Editing an antibody Fv against a response regulator receiver protein

The surface covered by this antibody lay mostly on the helices of a response regulator receiver protein from Desulfovibrionales, and it took in the adjoining loops. It offered a mixture of charged and nonpolar side chains.

Target sequence: MLVVDDEQDFVETLVKRMERRGFKVTGVGSGQEALLLLGKEHFDVIILDVMMPGMDGIETLREIKLAWPKIQVILLSGHGGEEMGIRGMAYGAYAYLLKPVALKTIVETAYTAFEEAGVR

Starting Fv: VH: QVQLQQSGAELMKPGASVKISCKATGYTFTNYFIEWVKQRPGHGLEWIGEIDAGYGYTNYNEKFKGKATFTADTSSNTAYMQLSSLTSEDSAVYYCARNDYHEGRGLDYWGQGTSVTVSS VL: DIKMTQSPSSMYASLGERVTITCKASQDIKVGLSWFQQKPGKSPKTLIYRASNLADGVPSRFSGSGSGQDYSLTISSLEYEDMGIYYCLQIYRHPATFGSGTKLEIK

Predicted structure:
């Protein structure tokens, strides 16, 4: 599982909490870094922040779904990014979650996303 | 079977507007984008932009902003493109095509084309 | 905008010959390339998606290859029905952009 968010403390915390639940998790701080990593490693599920500096999450989603259409992408959308979260669903996102979001919701959504990716 | 049926040929005066329809059958209209493409004799093919039939999200080639406007009617499974302020440069064949971002198949089915002729 | 340079612009080939058409992108398009066939007076027909995947109902004599900036379409054994104009399209970045086309004629 890959976590993509420019908020480093959020990424580090989420990675640790997801690892405690048995996920193999990698965290990165940008869409560009995520795309470079996807060229080198396999991931089934990505948690992707929509509102990032530089390359935004919708552009990142589009590139992921083009190159790796079987990867399930869960979008995280802030208050100002709700419309962009909805747009992400149109470009093939599995789900979008409105920040602030409880860890339990992220975990449950990740489990169902793994099922849809044909993992397990 | 998937079909995209476009409206018939149009003969238009300069400065007028025209609305081209693209009726979808044989699939779930709201799950796909409709792409719009312009073809002029001797000038090849140009991407005008796209609309998500479900959410109504639009994305335009900057070259066609202000010229083209997309809408979709989910009750009739029909996408529309309106061209405004027509000039002789708008004389072309216009295609709609279905795009599947979820499976990454790109433009997989095409309409038959609509000829627009702008008289001088 | 990503420029697609397609070659050749036209060609003649004999029945049963192996035919190759190329597209070069002005930057890396991550296999986000499709190939289309258009016959006179007809709409385009998709042949290949994501550089190398054969579209449904397309004969197996068609194949695509490439990555990065360089892509090709191959017809392993040319048939009469393969006459027409072939286009490449990149959909990796908006605006999507087409090659200028390759007219294929049979001797």
């Amino acid at each position: 599982m890959l976590v993509v968010d420019d908020e480093q403390d959020f990424v580090e915390t989420l990675v640790k909490r997801m690892e405690r639940r048995g996920f193999k998790v990698t965290g990165v701080g940008s869409g560009q870094e995520a795309l470079l990593l996807l060229g080198k490693e396999h991931f089934d599920v990505i948690i992707l922040d929509v509102m990032m500096p530089g390359m935004d999450g919708i552009e990142t989603l589009r590139e992921i779904k083009l190159a790796w259409p079987k990867i399930q992408v869960i979008l995280l959308s802030g208050h100002g990014g709700e419309e962009m979260g909805i747009r992400g669903m149109a470009y093939g996102a599995y789900a979008y979650l409105l920040k602030p979001v409880a860890l339990k919701t992220i975990v449950e959504t990740a489990y169902t996303a793994f099922e849809e990716a044909g993992v397990r | 079977q998937v079909q995209l049926q476009q409206s018939g040929a149009e003969l238009m005066k300069p400065g007028a507007s025209v609305k081209i329809s693209c009726k979808a059958t044989g699939y779930t209209f709201t799950n796909y984008f409709i792409e719009w493409v312009k073809q002029r004799p001797g000038h090849g093919l140009e991407w005008i932009g796209e609309i998500d039939a479900g959410y109504g999200y639009t994305n335009y080639n900057e070259k066609f902003k202000g010229k083209a406007t997309f809408t979709a009617d989910t009750s009739s499974n029909t996408a529309y493109m309106q061209l405004s302020s027509l000039t002789s440069e708008d004389s072309a064949v216009y295609y709609c095509a279905r795009n599947d971002y979820h499976e990454g198949r790109g433009l997989d089915y095409w309409g038959q084309g609509t000829s627009v002729t702008v008289s001088s | 905008d990503i420029k697609m340079t397609q070659s050749p612009s036209s060609m003649y080939a004999s029945l049963g010959e192996r035919v190759t058409i190329t597209c070069k992108a002005s930057q890396d398009i991550k296999v986000g390339l499709s190939w289309f066939q258009q016959k006179p007076g007809k709409s385009p027909k998709t042949l290949i998606y994501r550089a190398s995947n054969l579209a449904d109902g397309v004969p197996s004599r068609f194949s695509g290859s490439g990555s990065g900036q360089d892509y090709s379409l191959t017809i392993s054994s040319l048939e009469y029905e393969d006459m027409g104009i072939y286009y490449c399209l990149q959909i990796y970045r908006h605006p999507a952009t087409f090659g200028s086309g390759t007219k294929l004629e049979i001797k």

All structures and binding outcomes here were computed, and none was measured by experiment. Binder residues carry H: for the heavy chain or L: for the light chain, and target residues have no prefix. Numbering runs sequentially along each chain rather than following an antibody scheme. The starting Fv served as the current lead until a design was predicted to beat it.

The first design combined H:F33L and L:G32E. In CDR-H1, H:F33 had rested against A90 and Y91, while L:G32 in CDR-L1 had only grazed L66. Following these edits, the complex showed impaired predicted binding. The variant could not be placed reliably on the target, so neither edit could be singled out.

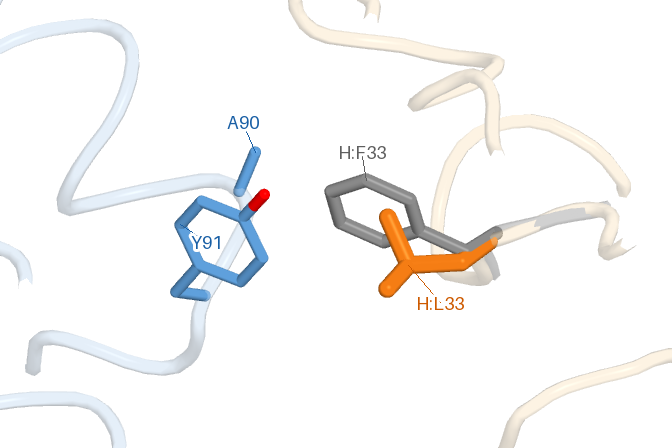
H:F33L near A90 and Y91, laid onto the earlier pose, with the old side chain gray, the new one orange and target residues blue. Only one of the repeated predictions is pictured each time, with dashes for its possible hydrogen bonds; the description keeps to bonds found in a majority of the models.

The next design paired H:Y55F with L:R50E. H:Y55 in CDR-H2 had covered I86, M89 and A90, and L:R50 in CDR-L2 had leaned on P69. This binder was predicted to underperform the current lead. Its pose was also uncertain, leaving open whether the lost hydroxyl, the reversed charge or both mattered.

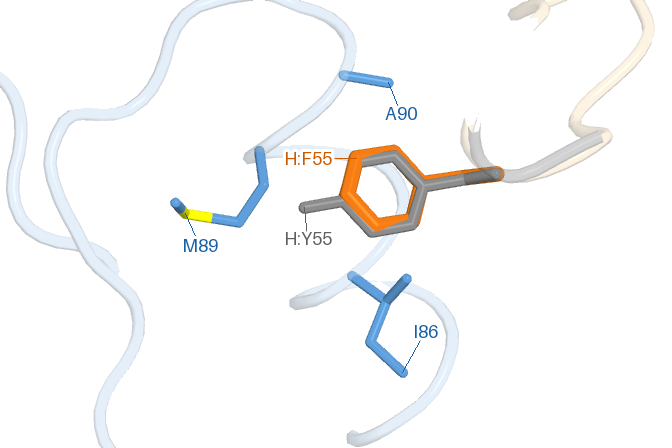
H:Y55F laid onto the earlier pose, with I86, M89 and A90.

L:H94F changed a CDR-L3 histidine that had lain against R62 and hydrogen-bonded to it. The edit was expected to improve binding and was carried forward. The phenylalanine contacted both R62 and Y91, and the backbone of L:Y92 gained a hydrogen bond to R62, although L:I91 left L66. A larger, nonpolar ring probably suited the space between an arginine and a tyrosine.

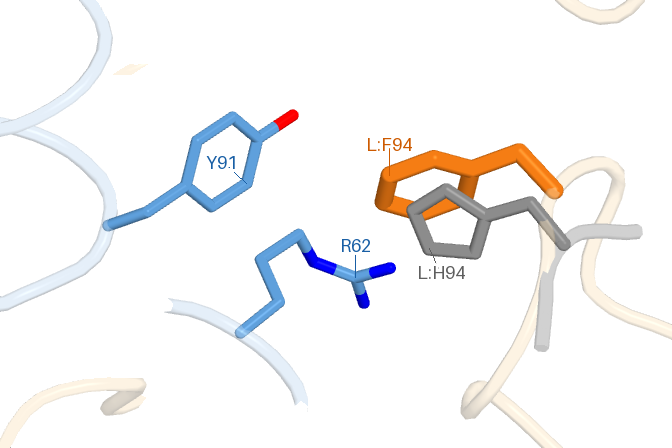
L:H94F with R62 and Y91.

H:G104P replaced a CDR-H3 glycine that had made no lasting target contact. The variant was predicted to bind far more tightly than the current lead and took its place. The proline settled against K65 and L66. H:H102 gained a hydrogen bond to the M89 backbone, H:E103 formed a salt bridge with K70, and L:K30 reached E63, while L:R93 lost its salt bridge to E63. Proline restricts the backbone, so it may have steadied the loop as well as adding nonpolar surface.

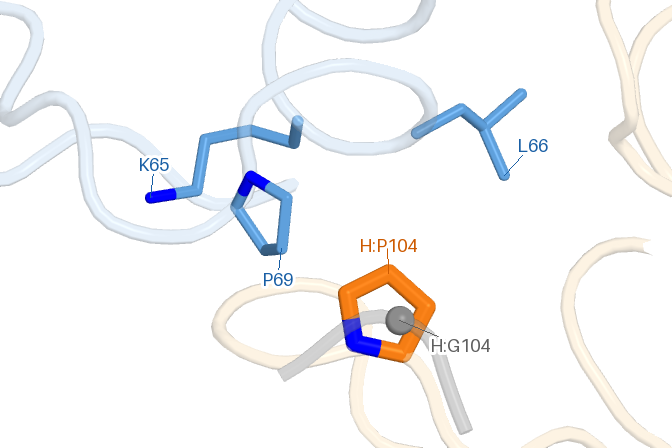
H:G104P with K65, L66 and P69.

H:Y55S and L:F94Y then came together. H:Y55 had been touching I86, and L:F94 had sat against R62 and Y91. With both edits, the modelled complex showed greatly impaired binding. No dependable pose emerged, and this design alone could not separate their effects.

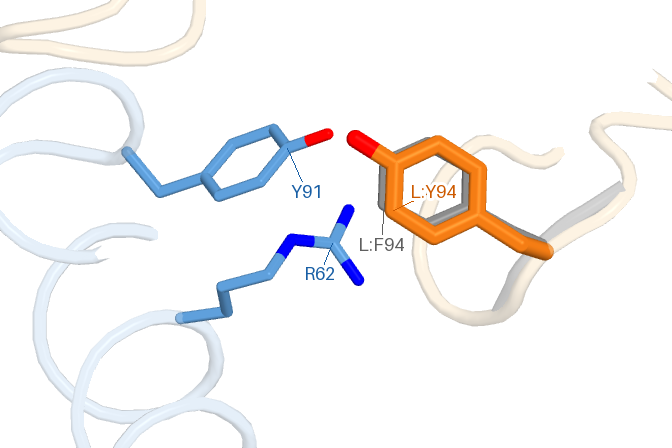
L:F94Y laid onto the earlier pose, with R62 and Y91.

L:Y92R altered a CDR-L3 tyrosine that had contacted E63 and L66, hydrogen-bonding to E63 through its side chain and to R62 through its backbone. The binder bearing it was predicted to fall far short of the current lead. Yet the arginine kept the backbone bond, touched the same residues and made a salt bridge with E63. The contacts did not explain the loss, though a flexible, charged chain may cover L66 less well than a ring.

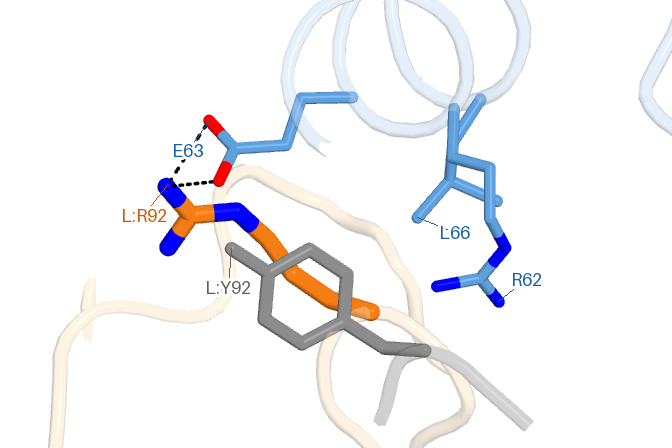
L:Y92R with R62, E63 and L66.

Another design joined H:F33L to H:E103Y. H:F33 had lain on A90 and Y91, and H:E103 had formed the salt bridge with K70. The pair was expected to improve binding, and both edits were kept. The leucine only brushed A90, the tyrosine rested on P69, and H:Y57 gained contact with A90. Aromatic rings often sit well against proline, which offered a plausible reason, but neither edit had been isolated.

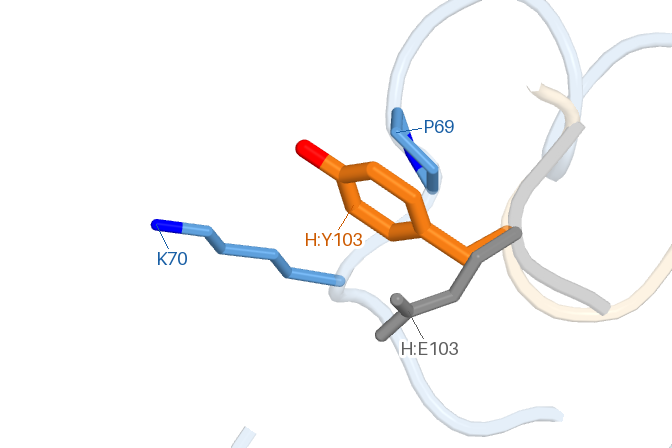
H:E103Y with P69 and K70.

H:Y103D swapped the ring lying on P69 for a short acid. This variant was predicted to bind less tightly than the current lead. The aspartate made only glancing contact with P69 and R120, and it formed no salt bridge with K70. L:Y92 gained a hydrogen bond to E63, which apparently did not make up for the lost ring.

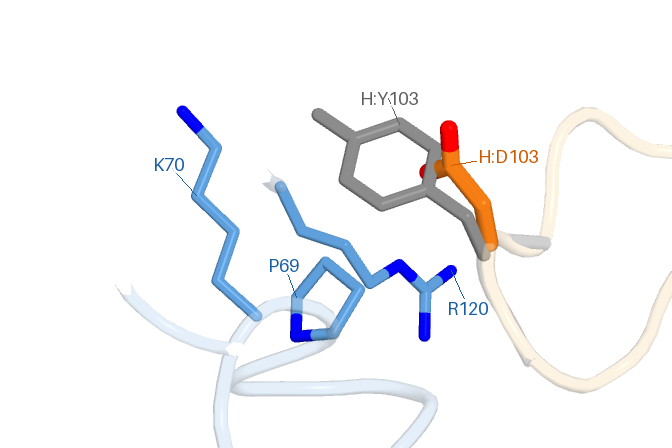
H:Y103D with P69, K70 and R120.

L:A96Y enlarged a CDR-L3 alanine that had no persistent contact with the target. After this edit, computed binding was greatly impaired. The tyrosine hydrogen-bonded to R62, H:P104 reached P69, and L:Y92 and L:R93 made polar contacts with E63. However, H:D52 and H:Y57 left A90, and H:N59 lost its hydrogen bond to Y91. The added bulk probably displaced CDR-H2 from that patch.

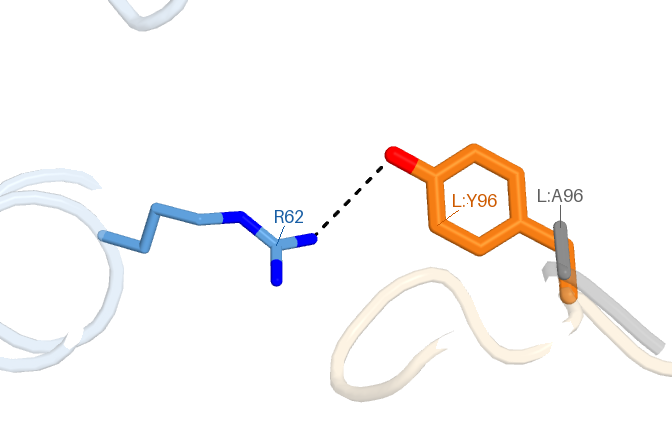
L:A96Y with R62.

H:Y103G removed the side chain that had been resting on P69. The resulting binder was predicted to underperform the current lead by a wide margin. Its placement was unreliable, so any reason was tentative, but glycine would both give up the ring contact and loosen the loop.

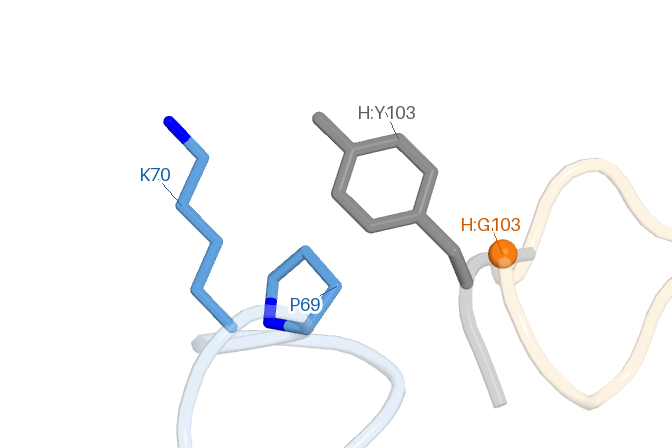
H:Y103G with P69 and K70.

H:L33F, a return to the starting residue, was combined with H:N59Q. H:L33 had only skimmed A90, and H:N59 in CDR-H2 had hydrogen-bonded to Y91. These edits were expected to weaken binding. The phenylalanine again covered A90 and Y91, but the longer glutamine made no hydrogen bond and hardly met Y91. H:Y55 reached A90 as H:Y57 left it and bonded to R87, while H:H102 lost a hydrogen bond to the A93 backbone. The lost bonds may have outweighed the gains, though either edit could have been responsible.

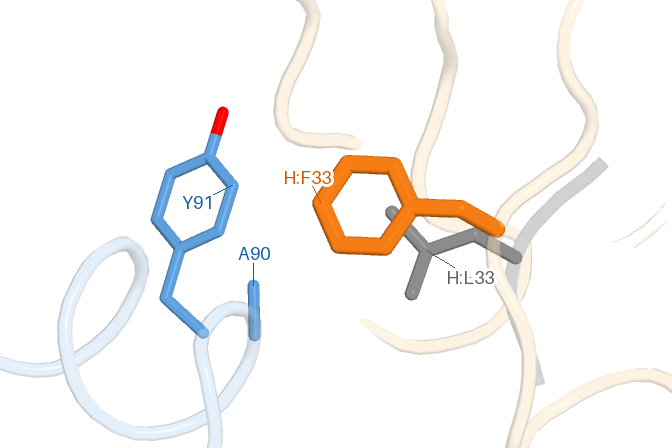
H:L33F with A90 and Y91.

H:H102V and H:Y103E changed neighbors in CDR-H3. H:H102 had lain against G92, bonding to the A93 backbone and, through its own backbone, to K65. H:Y103 had covered P69. The variant was predicted to bind far less tightly than the current lead. Valine kept the K65 and G92 contacts but lost the A93 bond, and the glutamate found no stable partner. H:P104 also left L66 and L:R50 left P69. Losing the tyrosine probably contributed, as the single edits there suggested, but the valine's share was unknown.

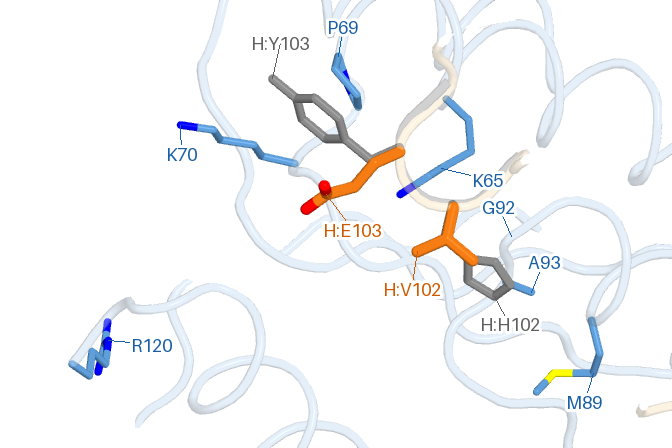
H:H102V and H:Y103E with K65, P69, K70, M89, G92, A93 and R120.

H:D52S came with H:H102K. H:D52 in CDR-H2 had sat against A90, and H:H102 had contacted K65, G92 and the A93 backbone. Following these edits, the complex showed improved predicted binding, and both were carried forward. The lysine kept the K65 and G92 contacts and exchanged the A93 bond for a salt bridge with E116. The serine scarcely touched A90, but H:Y55 moved onto it, and H:Y57 reached I86 and hydrogen-bonded to Y91. The new charge pair and the removal of an acid beside a nonpolar patch could each have helped.

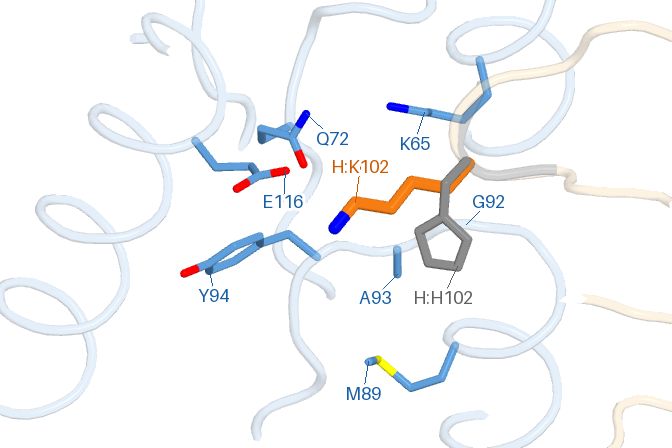
H:H102K with K65, Q72, M89, G92, A93, Y94 and E116.

H:Y55S, now alone, trimmed a ring that had covered M89 and A90. The binder bearing it was predicted to perform like the current lead, which stayed in place. The serine just brushed I86, and H:Y57 lost its hydrogen bond to Y91. Despite its contacts, the ring seemed dispensable in this setting.

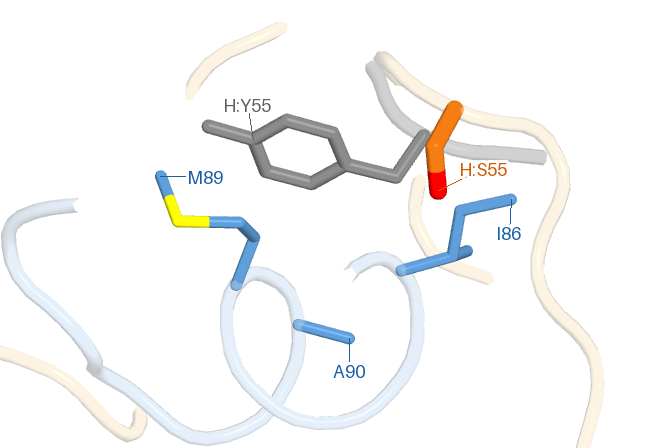
H:Y55S with I86, M89 and A90.

L:F94Y, also alone, added a hydroxyl to the ring lying against R62 and Y91. It was expected to weaken binding sharply. The tyrosine kept both contacts and hydrogen-bonded to R62, and L:Y92 gained a bond to E63, so the contacts did not account for the drop. One possibility was that the site accommodated polar groups poorly, which would also fit phenylalanine's advantage over histidine. This edit may likewise have caused the earlier loss when paired with H:Y55S.

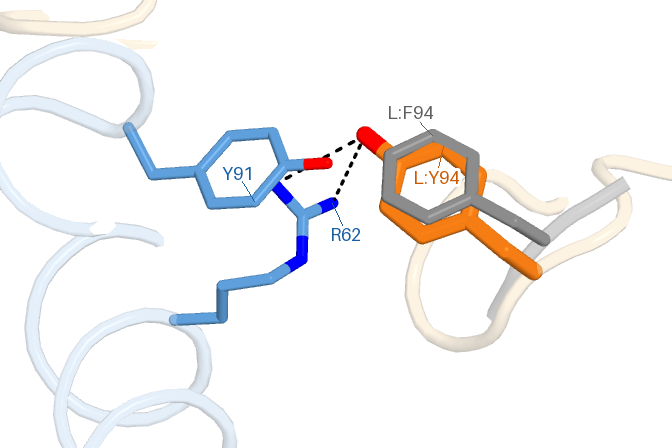
L:F94Y with R62 and Y91.

H:Y55H was paired with H:P104A. H:Y55 had lain on M89 and A90, and H:P104 against K65. This variant was predicted to bind much less tightly than the current lead. The histidine kept the tyrosine's contacts, while the alanine touched L66 instead of K65. H:Y57 lost its I86 contact and its bond to Y91, and H:Y103 lost a hydrogen bond to Q72. Since H:55 had tolerated serine, removing the proline was the likelier cause, though it was not tested alone.

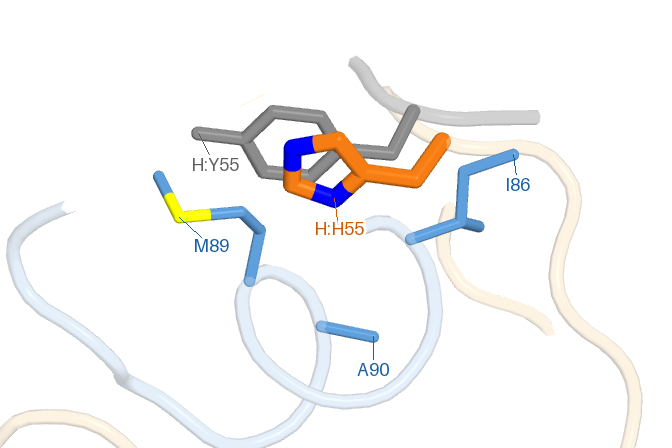
H:Y55H with I86, M89 and A90.

The best design overall carried H:F33L, H:D52S, H:H102K, H:E103Y, H:G104P and L:H94F. It was predicted to bind far better than the starting Fv, and its interface was modelled with confidence.

Final Fv: VH: QVQLQQSGAELMKPGASVKISCKATGYTFTNYLIEWVKQRPGHGLEWIGEISAGYGYTNYNEKFKGKATFTADTSSNTAYMQLSSLTSEDSAVYYCARNDYKYPRGLDYWGQGTSVTVSS VL: DIKMTQSPSSMYASLGERVTITCKASQDIKVGLSWFQQKPGKSPKTLIYRASNLADGVPSRFSGSGSGQDYSLTISSLEYEDMGIYYCLQIYRFPATFGSGTKLEIK

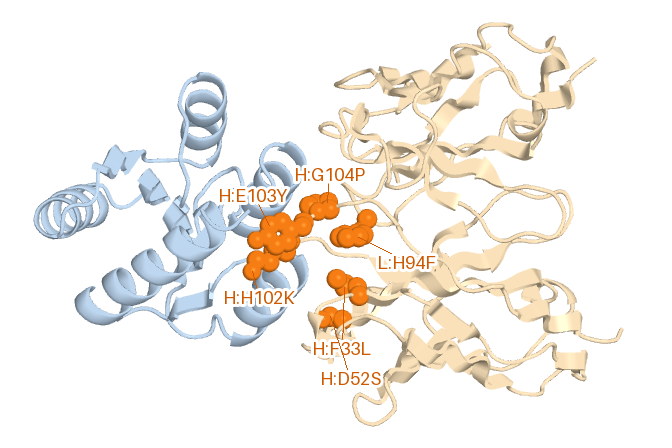
The whole final complex, with the target pale blue, the binder pale orange and side chains that differ from the start as orange spheres.

For this target, the predictions favored a CDR-H3 with proline at H:104 against K65 and tyrosine at H:103, which in the final model hydrogen-bonded to Q72 and E116. Lysine at H:102 suited E116, although its benefit was never separated from that of H:D52S. In CDR-L3, they favored phenylalanine at L:94 against R62 and Y91, tyrosine at L:92 over L66, and a small residue at L:96. H:Y57, H:N59 and H:Y101 gathered around Y91, while L:K30 and L:R93 paired with E63 and E59, but none of these was tested alone. H:55 could be as small as serine, and the preference at H:33 remained unresolved.

The predictions argued against an acid or glycine at H:103, arginine at L:92, and tyrosine at L:94 or L:96. Those light-chain edits each added a hydrogen bond or salt bridge and still lowered predicted binding, so a new polar contact seemed worth having only when the side chain also fitted its surroundings.